Fitting a minibinder to a mussel CUB domain

How can a small protein cover an oily patch while also satisfying the charges and backbone groups around it? That is the problem posed by this site on a CUB domain-containing protein from Mytilus, where leucine, methionine and aromatic side chains lie among aspartates and arginines. Nothing here has been measured: every structure and every effect is a prediction.

Target sequence: MQTKIFFATLLSVQTVIAILDPCTFYPKGFIPKNETETVVITPSCLKGIIDWNYPRGSLKVLFNEPKPYSLCLIDWLGGDAFTIYDNSFGKMTQLKTLSSENQCIQSNGHHAELKVEAPTEQRYMGGFTYEIKY

Starting binder, 91 residues: NKPKSLKEAFKMKRFKIPQELKSSEETAIQMKKLEEWYKDMVKIFEELQEKGTEEEREENIKDFKMLTRLFKGTASNLREEYIEHWEKENQ

This is the structural model for those sequences.
Amino acid sequence: MQTKIFFATLLSVQTVIAILDPCTFYPKGFIPKNETETVVITPSCLKGIIDWNYPRGSLKVLFNEPKPYSLCLIDWLGGDAFTIYDNSFGKMTQLKTLSSENQCIQSNGHHAELKVEAPTEQRYMGGFTYEIKY
Amino acid sequence: NKPKSLKEAFKMKRFKIPQELKSSEETAIQMKKLEEWYKDMVKIFEELQEKGTEEEREENIKDFKMLTRLFKGTASNLREEYIEHWEKENQ
Repeated sequence: MQTKIFFATLLSVQTVIAILDPCTFYPKGFIPKNETETVVITPSCLKGIIDWNYPRGSLKVLFNEPKPYSLCLIDWLGGDAFTIYDNSFGKMTQLKTLSSENQCIQSNGHHAELKVEAPTEQRYMGGFTYEIKY
Repeated sequence: NKPKSLKEAFKMKRFKIPQELKSSEETAIQMKKLEEWYKDMVKIFEELQEKGTEEEREENIKDFKMLTRLFKGTASNLREEYIEHWEKENQ
């Protein structure tokens, strides 16, 4: 009841912001422990943002493009809280903690796959940027 | 010490929520704290814009848009959690 009234003014601001970035993906915030949510990236979004607020559990982020590519990641805000693995080739390889420096992996043909794990101690908000480069 | 960028401010004042919230009351407390945190981040952003170079101001604007998106998503998730608890408590 009071919660709905409380956020009324925020909705008008959020509407304007949402229109400006169609390549932002909002995975479920509260995934049960030991469960994984799948996020399928729209192929036309060669750049985008993963905005994972209050994460618990894991994400599987799937990329599929018409030809092989590099998938580059950079922290925008709070992405350093995630543990990220390259799982494109069926063996998980942990990536460096995200930072302002670009970090790239290579696709497996048309596919690339990330496994993103949330912190286990407390819930944080975070997001990171990806870019597909040919 | 004052942060030199919005990214630094966000990391210094990172908003944290317990892994489990046990009631609508606990959830509402976190919702109020989130609003207070966002107001503080807006104030810091405004201060940085007053003193920054053009490049710093542009970078902070990009980061502020992202920070606002993070706030929006967090508020939405807390609202859903609040409603879930409230419904169980009032069945």

The binder meets the target mainly through its first helix, the following loop (including positions 14 to 21) and its third helix. Each mutant is built from, and compared with, the best design so far. Replacements are always in the binder, and the residues they contact belong to the target.

Problem. Loop residue Ile17 packs against target Tyr54 and Arg123 and pairs with the Arg123 backbone. Glu46, in the second helix, has no steady contact. What do Ile17→Phe and Glu46→Lys do?

Solution. The mutant is a better predicted binder, and both replacements are kept. Phe17 has the same partners and Lys46 has none. Binder Leu67 and Leu70 gain packing while some is lost elsewhere, so the contacts offer no clear explanation.

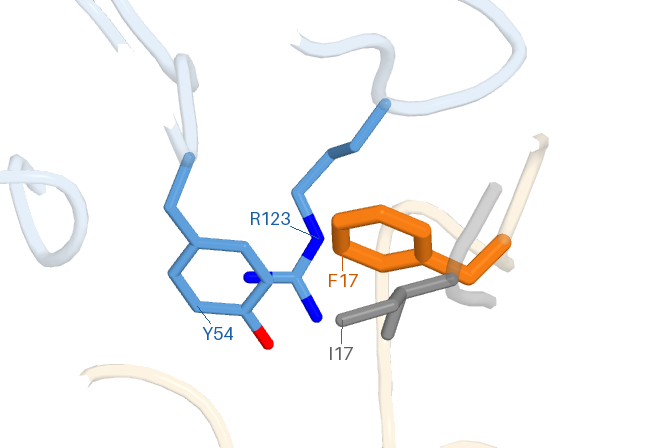
Ile17→Phe beside target Tyr54 and Arg123, with the old side chain gray, the new one orange and the target's residues blue. The close-ups each come from a single predicted structure, whose polar contacts are dashed; a bond that most other predictions lack is treated as absent in the text.

Problem. Lys16 rests on target Gln122 and Tyr124, and Phe17 on Tyr54 and Arg123. In the third helix, Met66 and Leu70 cover target Trp76 and Leu77, with Leu70 also reaching Asn53 and Gly126. How do Lys16→Tyr, Phe17→Trp, Met66→Ile and Leu70→Val fare?

Solution. They come out far behind in the prediction. Tyr16 and Ile66 retain their partners, but Trp17 leaves Tyr54 and Val70 reaches only Met125. Valine may be too short to fill leucine's place.

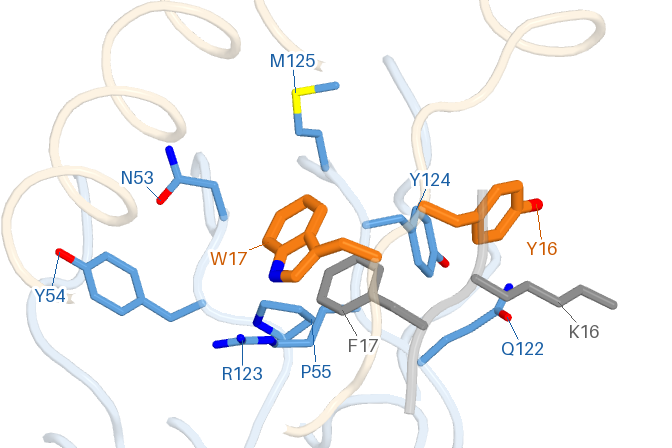
Phe17→Trp and Lys16→Tyr near target Tyr54, Gln122, Arg123 and Tyr124.

Problem. The Pro18 backbone hydrogen-bonds to target Arg123. Glu81, in the third helix, forms a salt bridge with that arginine and touches Phe30 and Tyr54. What follows from Pro18→Phe and Glu81→Asp?

Solution. The pair is predicted to be very harmful, and the binder cannot be placed with confidence. Losing proline may loosen the loop, while the shorter aspartate may fall short of Arg123.

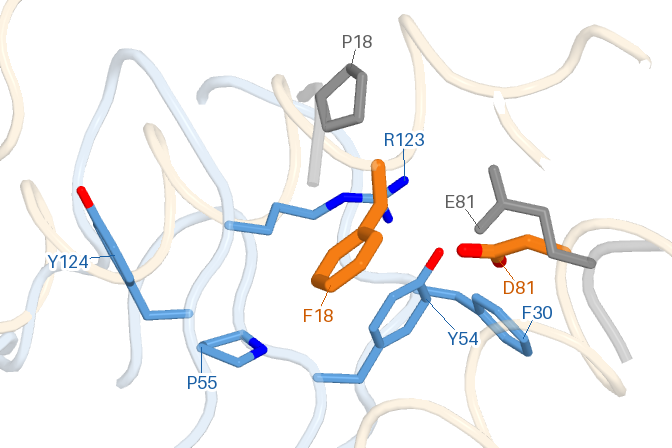
Glu81→Asp and Pro18→Phe laid onto the earlier pose, near target Phe30, Tyr54 and Arg123.

Problem. Phe10, in the first helix, lies on target Leu77 and Gly78. Pro18 bonds to Arg123, and Leu21 grazes Tyr54 and Arg123. What about Phe10→Tyr, Pro18→Leu and Leu21→Val?

Solution. This is a much poorer predicted binder. Tyr10 adds a hydrogen bond to the Met125 backbone and Val21 meets Tyr54, but Leu18 loses contact and the binder shifts. Binder Phe17 also loses its backbone pairing, suggesting a displaced loop.

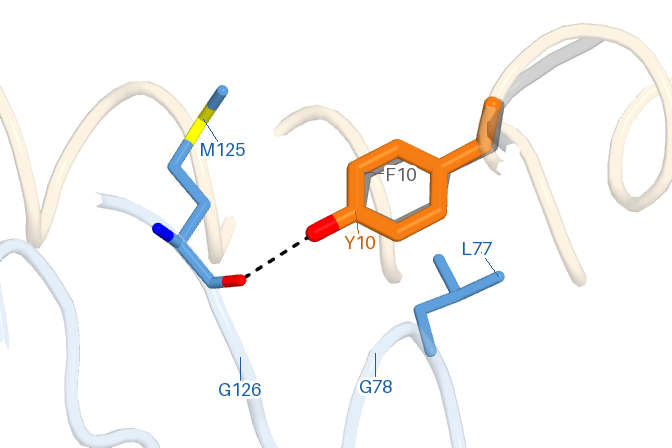
Phe10→Tyr near target Leu77, Gly78 and Met125, with the old binder laid onto the new pose.

Problem. With Phe10 on target Leu77 and Gly78, and Leu21 at the fringe of Tyr54, what is the effect of Phe10→Asn and Leu21→Trp?

Solution. The mutant comes out behind in the prediction. Asn10 touches only Leu77. Trp21 reaches Phe30 and Tyr54, but binder Pro18 and Gln19 lose backbone hydrogen bonds. Asparagine probably covers the oily surface poorly, and tryptophan may crowd the loop.

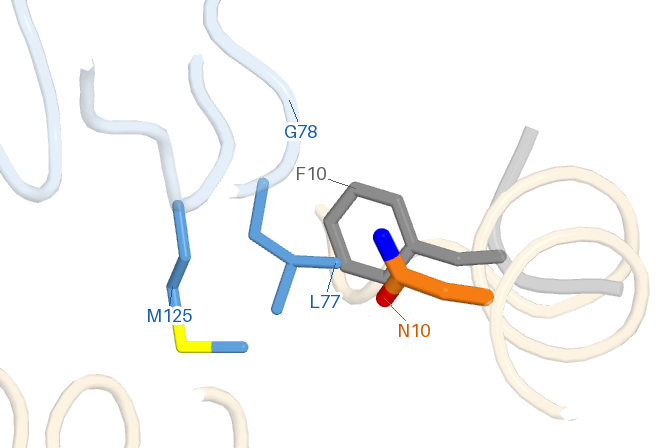
Phe10→Asn beside target Leu77, Gly78 and Met125.

Problem. Leu34, in the second helix, brushes target Met125. Arg69, in the third, hydrogen-bonds to Tyr26 and leans on Trp76. How do Leu34→Tyr and Arg69→Lys compare?

Solution. Together they are predicted to be harmful. Tyr34 packs on Met125 and Lys69 forms a salt bridge with Asp21, yet binder Phe17 and Pro18 lose contacts with Arg123. The new interactions apparently do not repay the losses.

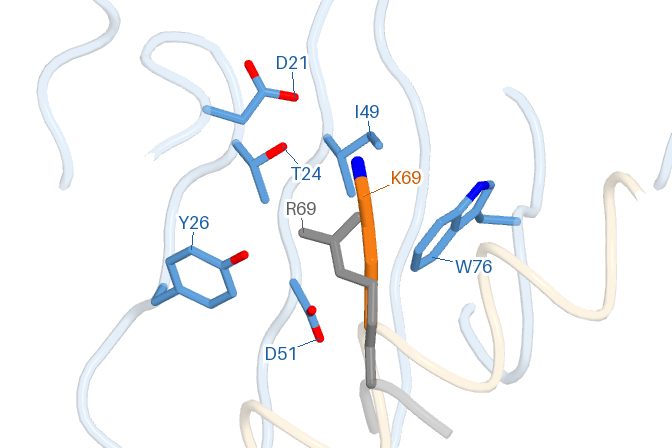
Arg69→Lys near target Asp21, Tyr26 and Trp76.

Problem. Leu70 sits among target Asn53, Trp76, Leu77 and Gly126. Further along the helix, Asn77 hydrogen-bonds to Asn53 and touches Phe30 and Tyr54. What happens with Leu70→Gln and Asn77→Lys?

Solution. A poorer predicted binder results. Gln70 bonds to the Leu77 backbone and touches Met125 but leaves Trp76, while Lys77 retains only Tyr54. The likely costs are lost nonpolar packing and the missing bond to Asn53.

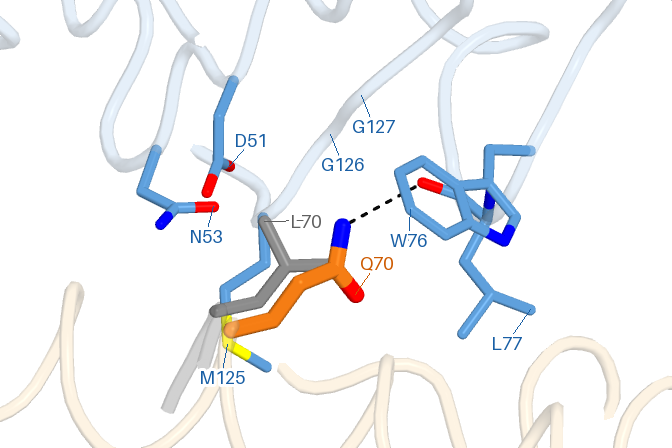
Leu70→Gln among target Asn53, Trp76, Leu77 and Met125.

Problem. Phe17 contacts target Tyr54 and Arg123, Glu20 forms a salt bridge with Lys33, and Asp63, in the third helix, skims Leu77. What do Phe17→Ile, Glu20→Trp and Asp63→Ser bring?

Solution. The mutant comes out ahead in the prediction and becomes the best design so far. Ile17 keeps the same partners, Trp20 lies against Arg56, and Ser63 still only skims Leu77. Binder Lys7 and Phe10 gain packing. Removing a charge beside oily Leu77 may help, though the three effects cannot be separated.

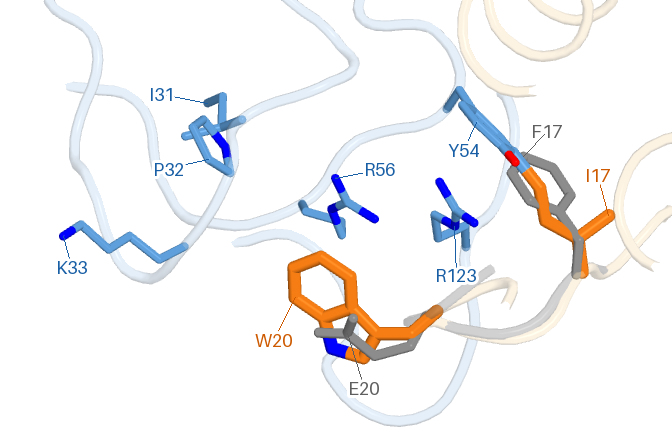
Phe17→Ile and Glu20→Trp near target Lys33, Tyr54, Arg56 and Arg123.

Problem. Trp20 rests on target Arg56. In the third helix, Leu78 touches Tyr54, while Lys72 and Glu87 have no steady partners. What comes of Trp20→Glu, Lys72→Arg, Leu78→Ile and Glu87→Lys?

Solution. This is a much better predicted binder, and all four carry forward. Glu20 hardly reaches Arg56, Ile78 stays on Tyr54, and Arg72 and Lys87 make no steady contact. Binder Leu67, Leu70 and Thr74 regain contacts, hinting at a better-seated helix, but the size of the gain is unexplained.

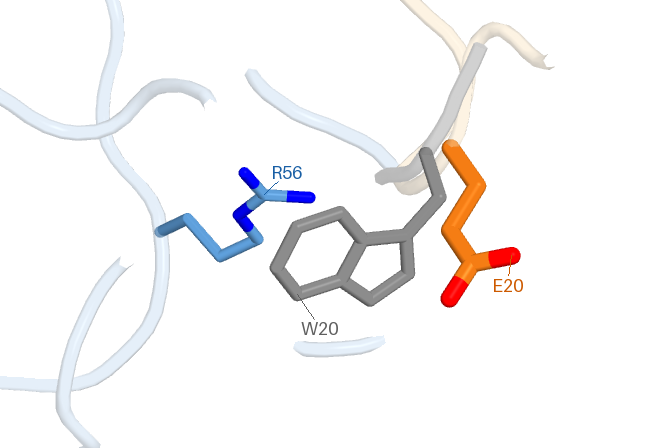
Trp20→Glu beside target Arg56, with the old binder laid onto the new pose.

Problem. Phe15 in the loop and Trp37 in the second helix both press on target Met125. How does the binder respond to Phe15→Arg and Trp37→Met?

Solution. The prediction puts it far behind. Arg15 only grazes Gln122 and Tyr124, Met37 loses contact, and the binder moves. Aromatic rings pack well around methionine, so removing both plausibly undoes its enclosure.

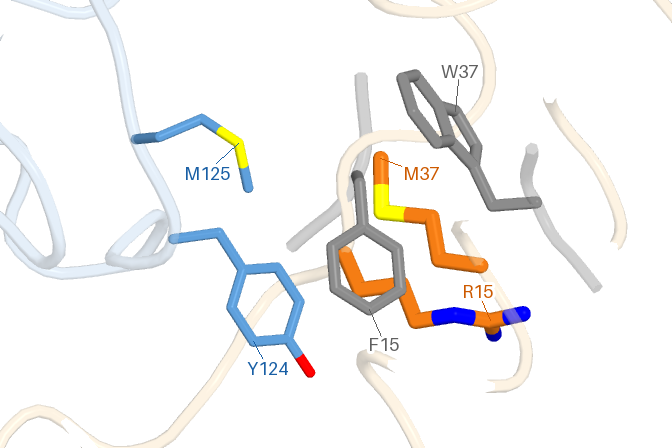
Phe15→Arg and Trp37→Met near target Tyr124 and Met125.

Problem. Arg14 forms a salt bridge with target Asp80 and lies on Tyr124. Leu70 fills the space by Trp76, Leu77 and Met125, and nearby Thr74 hydrogen-bonds with Asn53. What of Arg14→Lys, Leu70→Trp and Thr74→Gln?

Solution. The combination is predicted to be very harmful. Lys14 keeps the salt bridge but leaves Tyr124, Trp70 trades Trp76 and Leu77 for Tyr124, and Gln74 exchanges Asn53 for Tyr54. The binder shifts, perhaps pushed by the larger side chains.

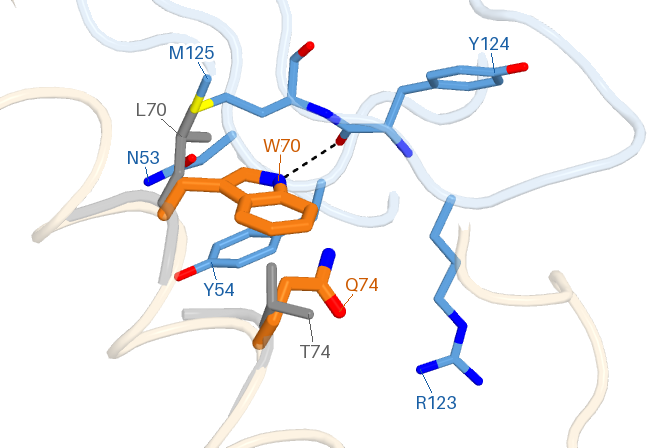
Leu70→Trp and Thr74→Gln near target Asn53, Tyr54, Tyr124 and Met125, with the old binder laid onto the new pose.

Problem. Phe10 covers target Leu77, Gly78 and Met125. Gln19 hydrogen-bonds to the backbone of Pro119, Thr120 and Gln122, and Phe71, in the third helix, brushes Met125. How do Phe10→Trp, Gln19→Ser and Phe71→Glu perform?

Solution. They make a far poorer predicted binder. Trp10 loses Gly78, and Ser19 keeps only Thr120 of those backbone partners, though it gains a bond to Arg123. Serine probably lacks the reach, and Glu71 puts a charge near nonpolar Met125.

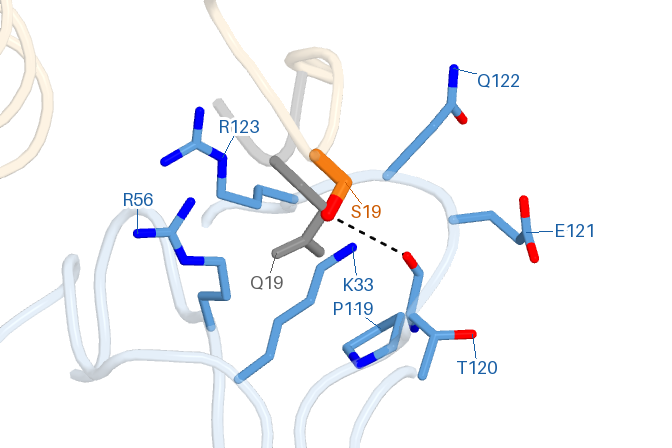
Gln19→Ser near target Pro119, Thr120, Gln122 and Arg123.

Problem. Arg14 pairs with target Asp80 and rests on Tyr124, while Glu81 bonds to Arg123 and Tyr54. What is the result of Arg14→Met and Glu81→Ile?

Solution. The mutant falls far behind in the prediction. Met14 stays on Tyr124 and Ile81 finds Phe30, but both salt bridges disappear. Nonpolar packing seems a poor substitute for them.

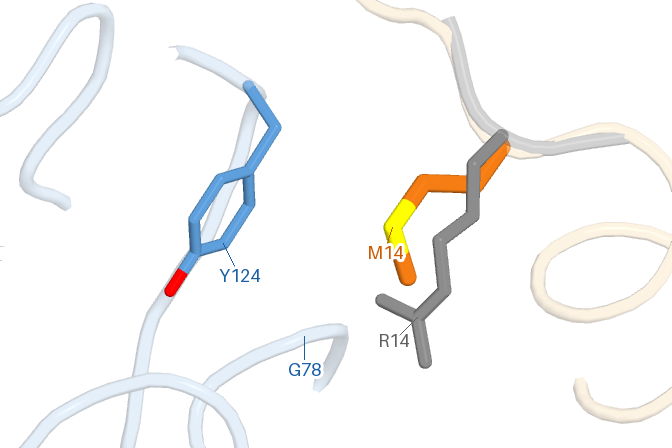
Arg14→Met near target Gly78 and Tyr124, with the old binder laid onto the new pose.

Problem. Ile17 packs on target Tyr54 and Arg123, Ser63 skims Leu77, and Asn77 bonds to Asn53 and touches Tyr54. Where do Ile17→Leu, Ser63→Val and Asn77→Asp lead?

Solution. Their predicted effect is strongly harmful. Val63 gains packing on Leu77, but Leu17 stops packing on Arg123 and Asp77, though touching Phe30 and Tyr54, drops the Asn53 bond. Aspartate's side chain cannot donate a hydrogen bond, which may contribute.

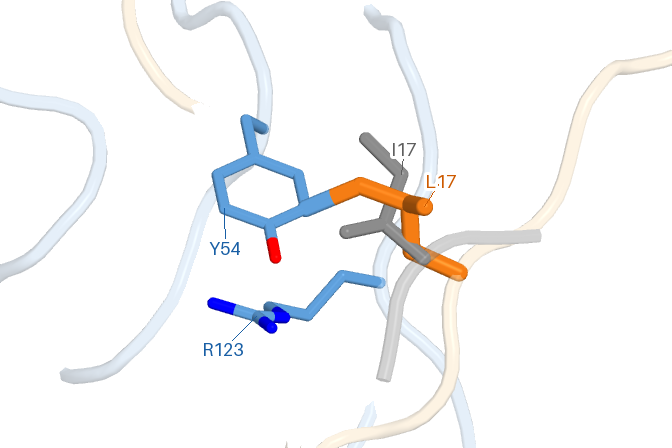
Ile17→Leu beside target Tyr54 and Arg123.

Problem. Lys16 lies on target Gln122 and Tyr124, and Met66 on Trp76 and Leu77. Arg69 bonds to Asp21 and Thr24 and leans on Trp76. What do Lys16→Arg, Met66→Ile and Arg69→Leu do?

Solution. They are predicted to be harmless, without improving matters, and are not kept. Arg16 and Ile66 retain their partners, and Leu69 keeps only Trp76. The polar bonds at position 69 therefore appear dispensable.

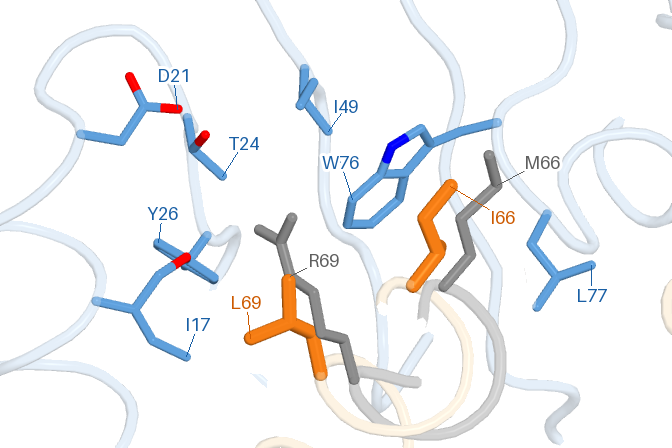
Arg69→Leu and Met66→Ile near target Asp21, Thr24, Trp76 and Leu77.

Problem. Arg14 and Glu81 form salt bridges with target Asp80 and Arg123 respectively, and Glu20 just reaches Arg56. How do Arg14→Lys, Glu20→Arg and Glu81→Gln turn out?

Solution. The mutant is a much poorer predicted binder, with no reliable placement on the target. Glutamine cannot form a salt bridge and Arg20 may repel Arg56, but these remain guesses.

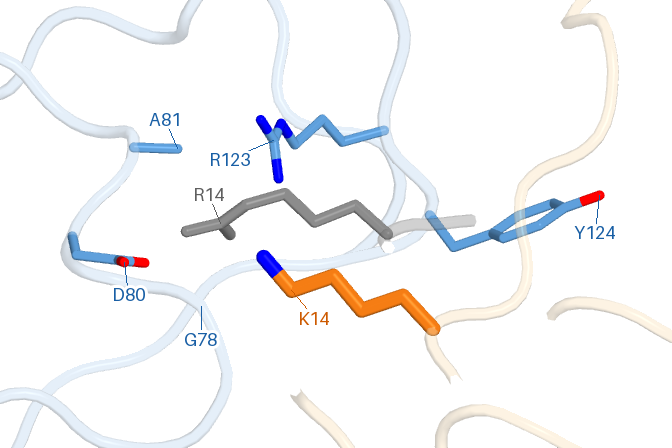
Arg14→Lys near target Asp80 and Tyr124.

Problem. Lys11, in the first helix, pairs with target Asp80. Gln19 bonds along the loop from Pro119 to Gln122, and Leu21 grazes Tyr54. What follows from Lys11→Asp, Gln19→Asp and Leu21→Phe?

Solution. The prediction places this mutant far behind. Asp11 loses contact, Asp19 swaps its hydrogen bonds for a salt bridge with Arg123, and Phe21 meets Phe30 and Tyr54. The binder shifts, possibly because two anchors are gone.

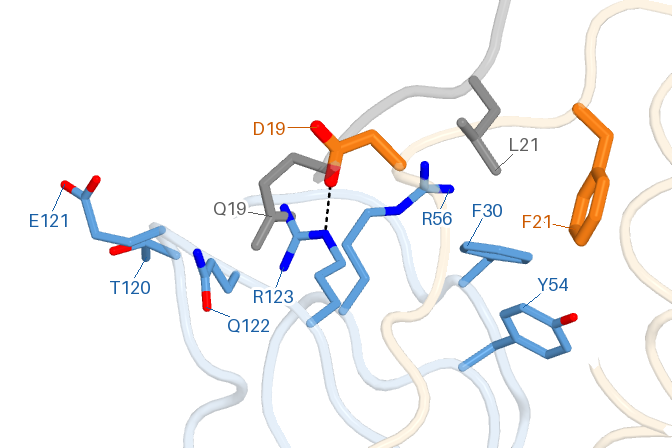
Gln19→Asp and Leu21→Phe near target Phe30, Tyr54, Gln122 and Arg123.

Problem. Arg14 engages target Asp80 and Tyr124, and Met66 covers Trp76 and Leu77. What is the effect of Arg14→Glu and Met66→Ile?

Solution. The pair is predicted to be very harmful. Ile66 keeps its partners, but Glu14 hardly touches the target, the binder moves, and binder Lys11 also loses Asp80. Since Ile66 appeared in a harmless mutant, repulsion between Glu14 and Asp80 is the likelier cause.

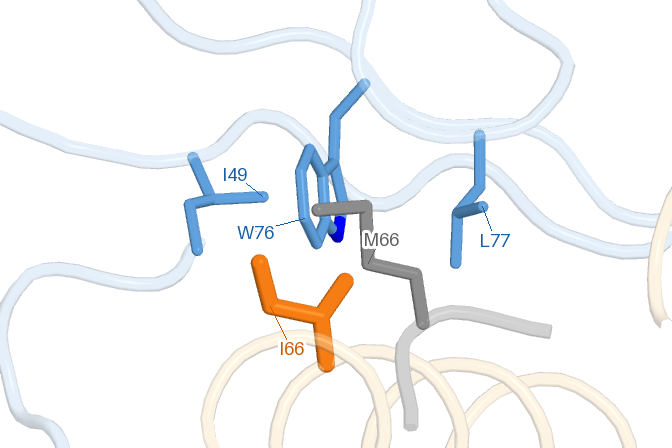
Met66→Ile beside target Ile49, Trp76 and Leu77.

The best design overall comes from the mutant that introduced Ile78, and it is a far better predicted binder than the start. Positions 17 and 20 have returned to their original residues, leaving Glu46→Lys, Asp63→Ser, Lys72→Arg, Leu78→Ile and Glu87→Lys.

Final sequence: NKPKSLKEAFKMKRFKIPQELKSSEETAIQMKKLEEWYKDMVKIFKELQEKGTEEEREENIKSFKMLTRLFRGTASNIREEYIEHWKKENQ

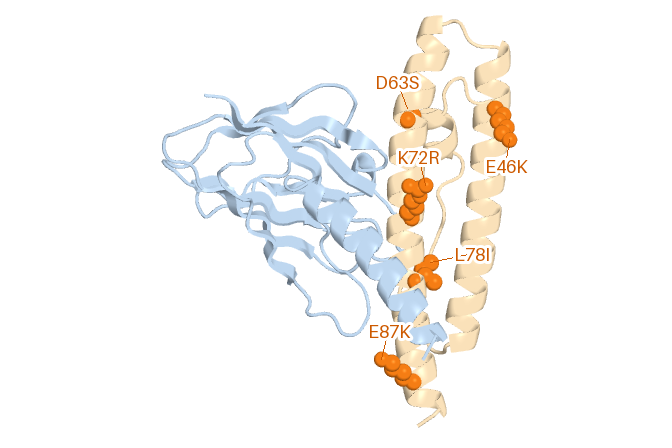
The final complex, with the target pale blue, the binder pale orange and side chains that differ from the start as orange spheres.

What does this target want? Because replacements came in groups, preferences at single positions are inferences. The predictions favor nonpolar cover for target Trp76, Leu77 and Met125: aromatic binder residues Phe10, Phe15 and Trp37, leucine at 70, and methionine or isoleucine at 66. They favor binder Lys11 and Arg14 opposite target Asp80, Glu81 opposite target Arg123, and Thr74 and Asn77 hydrogen-bonding to target Asn53. In the binder's loop, they favor isoleucine or phenylalanine at 17, proline at 18 and glutamine at 19, holding the target from Pro119 to Arg123. Positions 16 and 69 seem more forgiving.

The predictions disfavor acidic residues facing target Asp80, loss of the salt bridges at binder positions 14 and 81, a different size or polarity at 10 or 70, and extra packing from 21 gained at the expense of the loop's hydrogen bonds.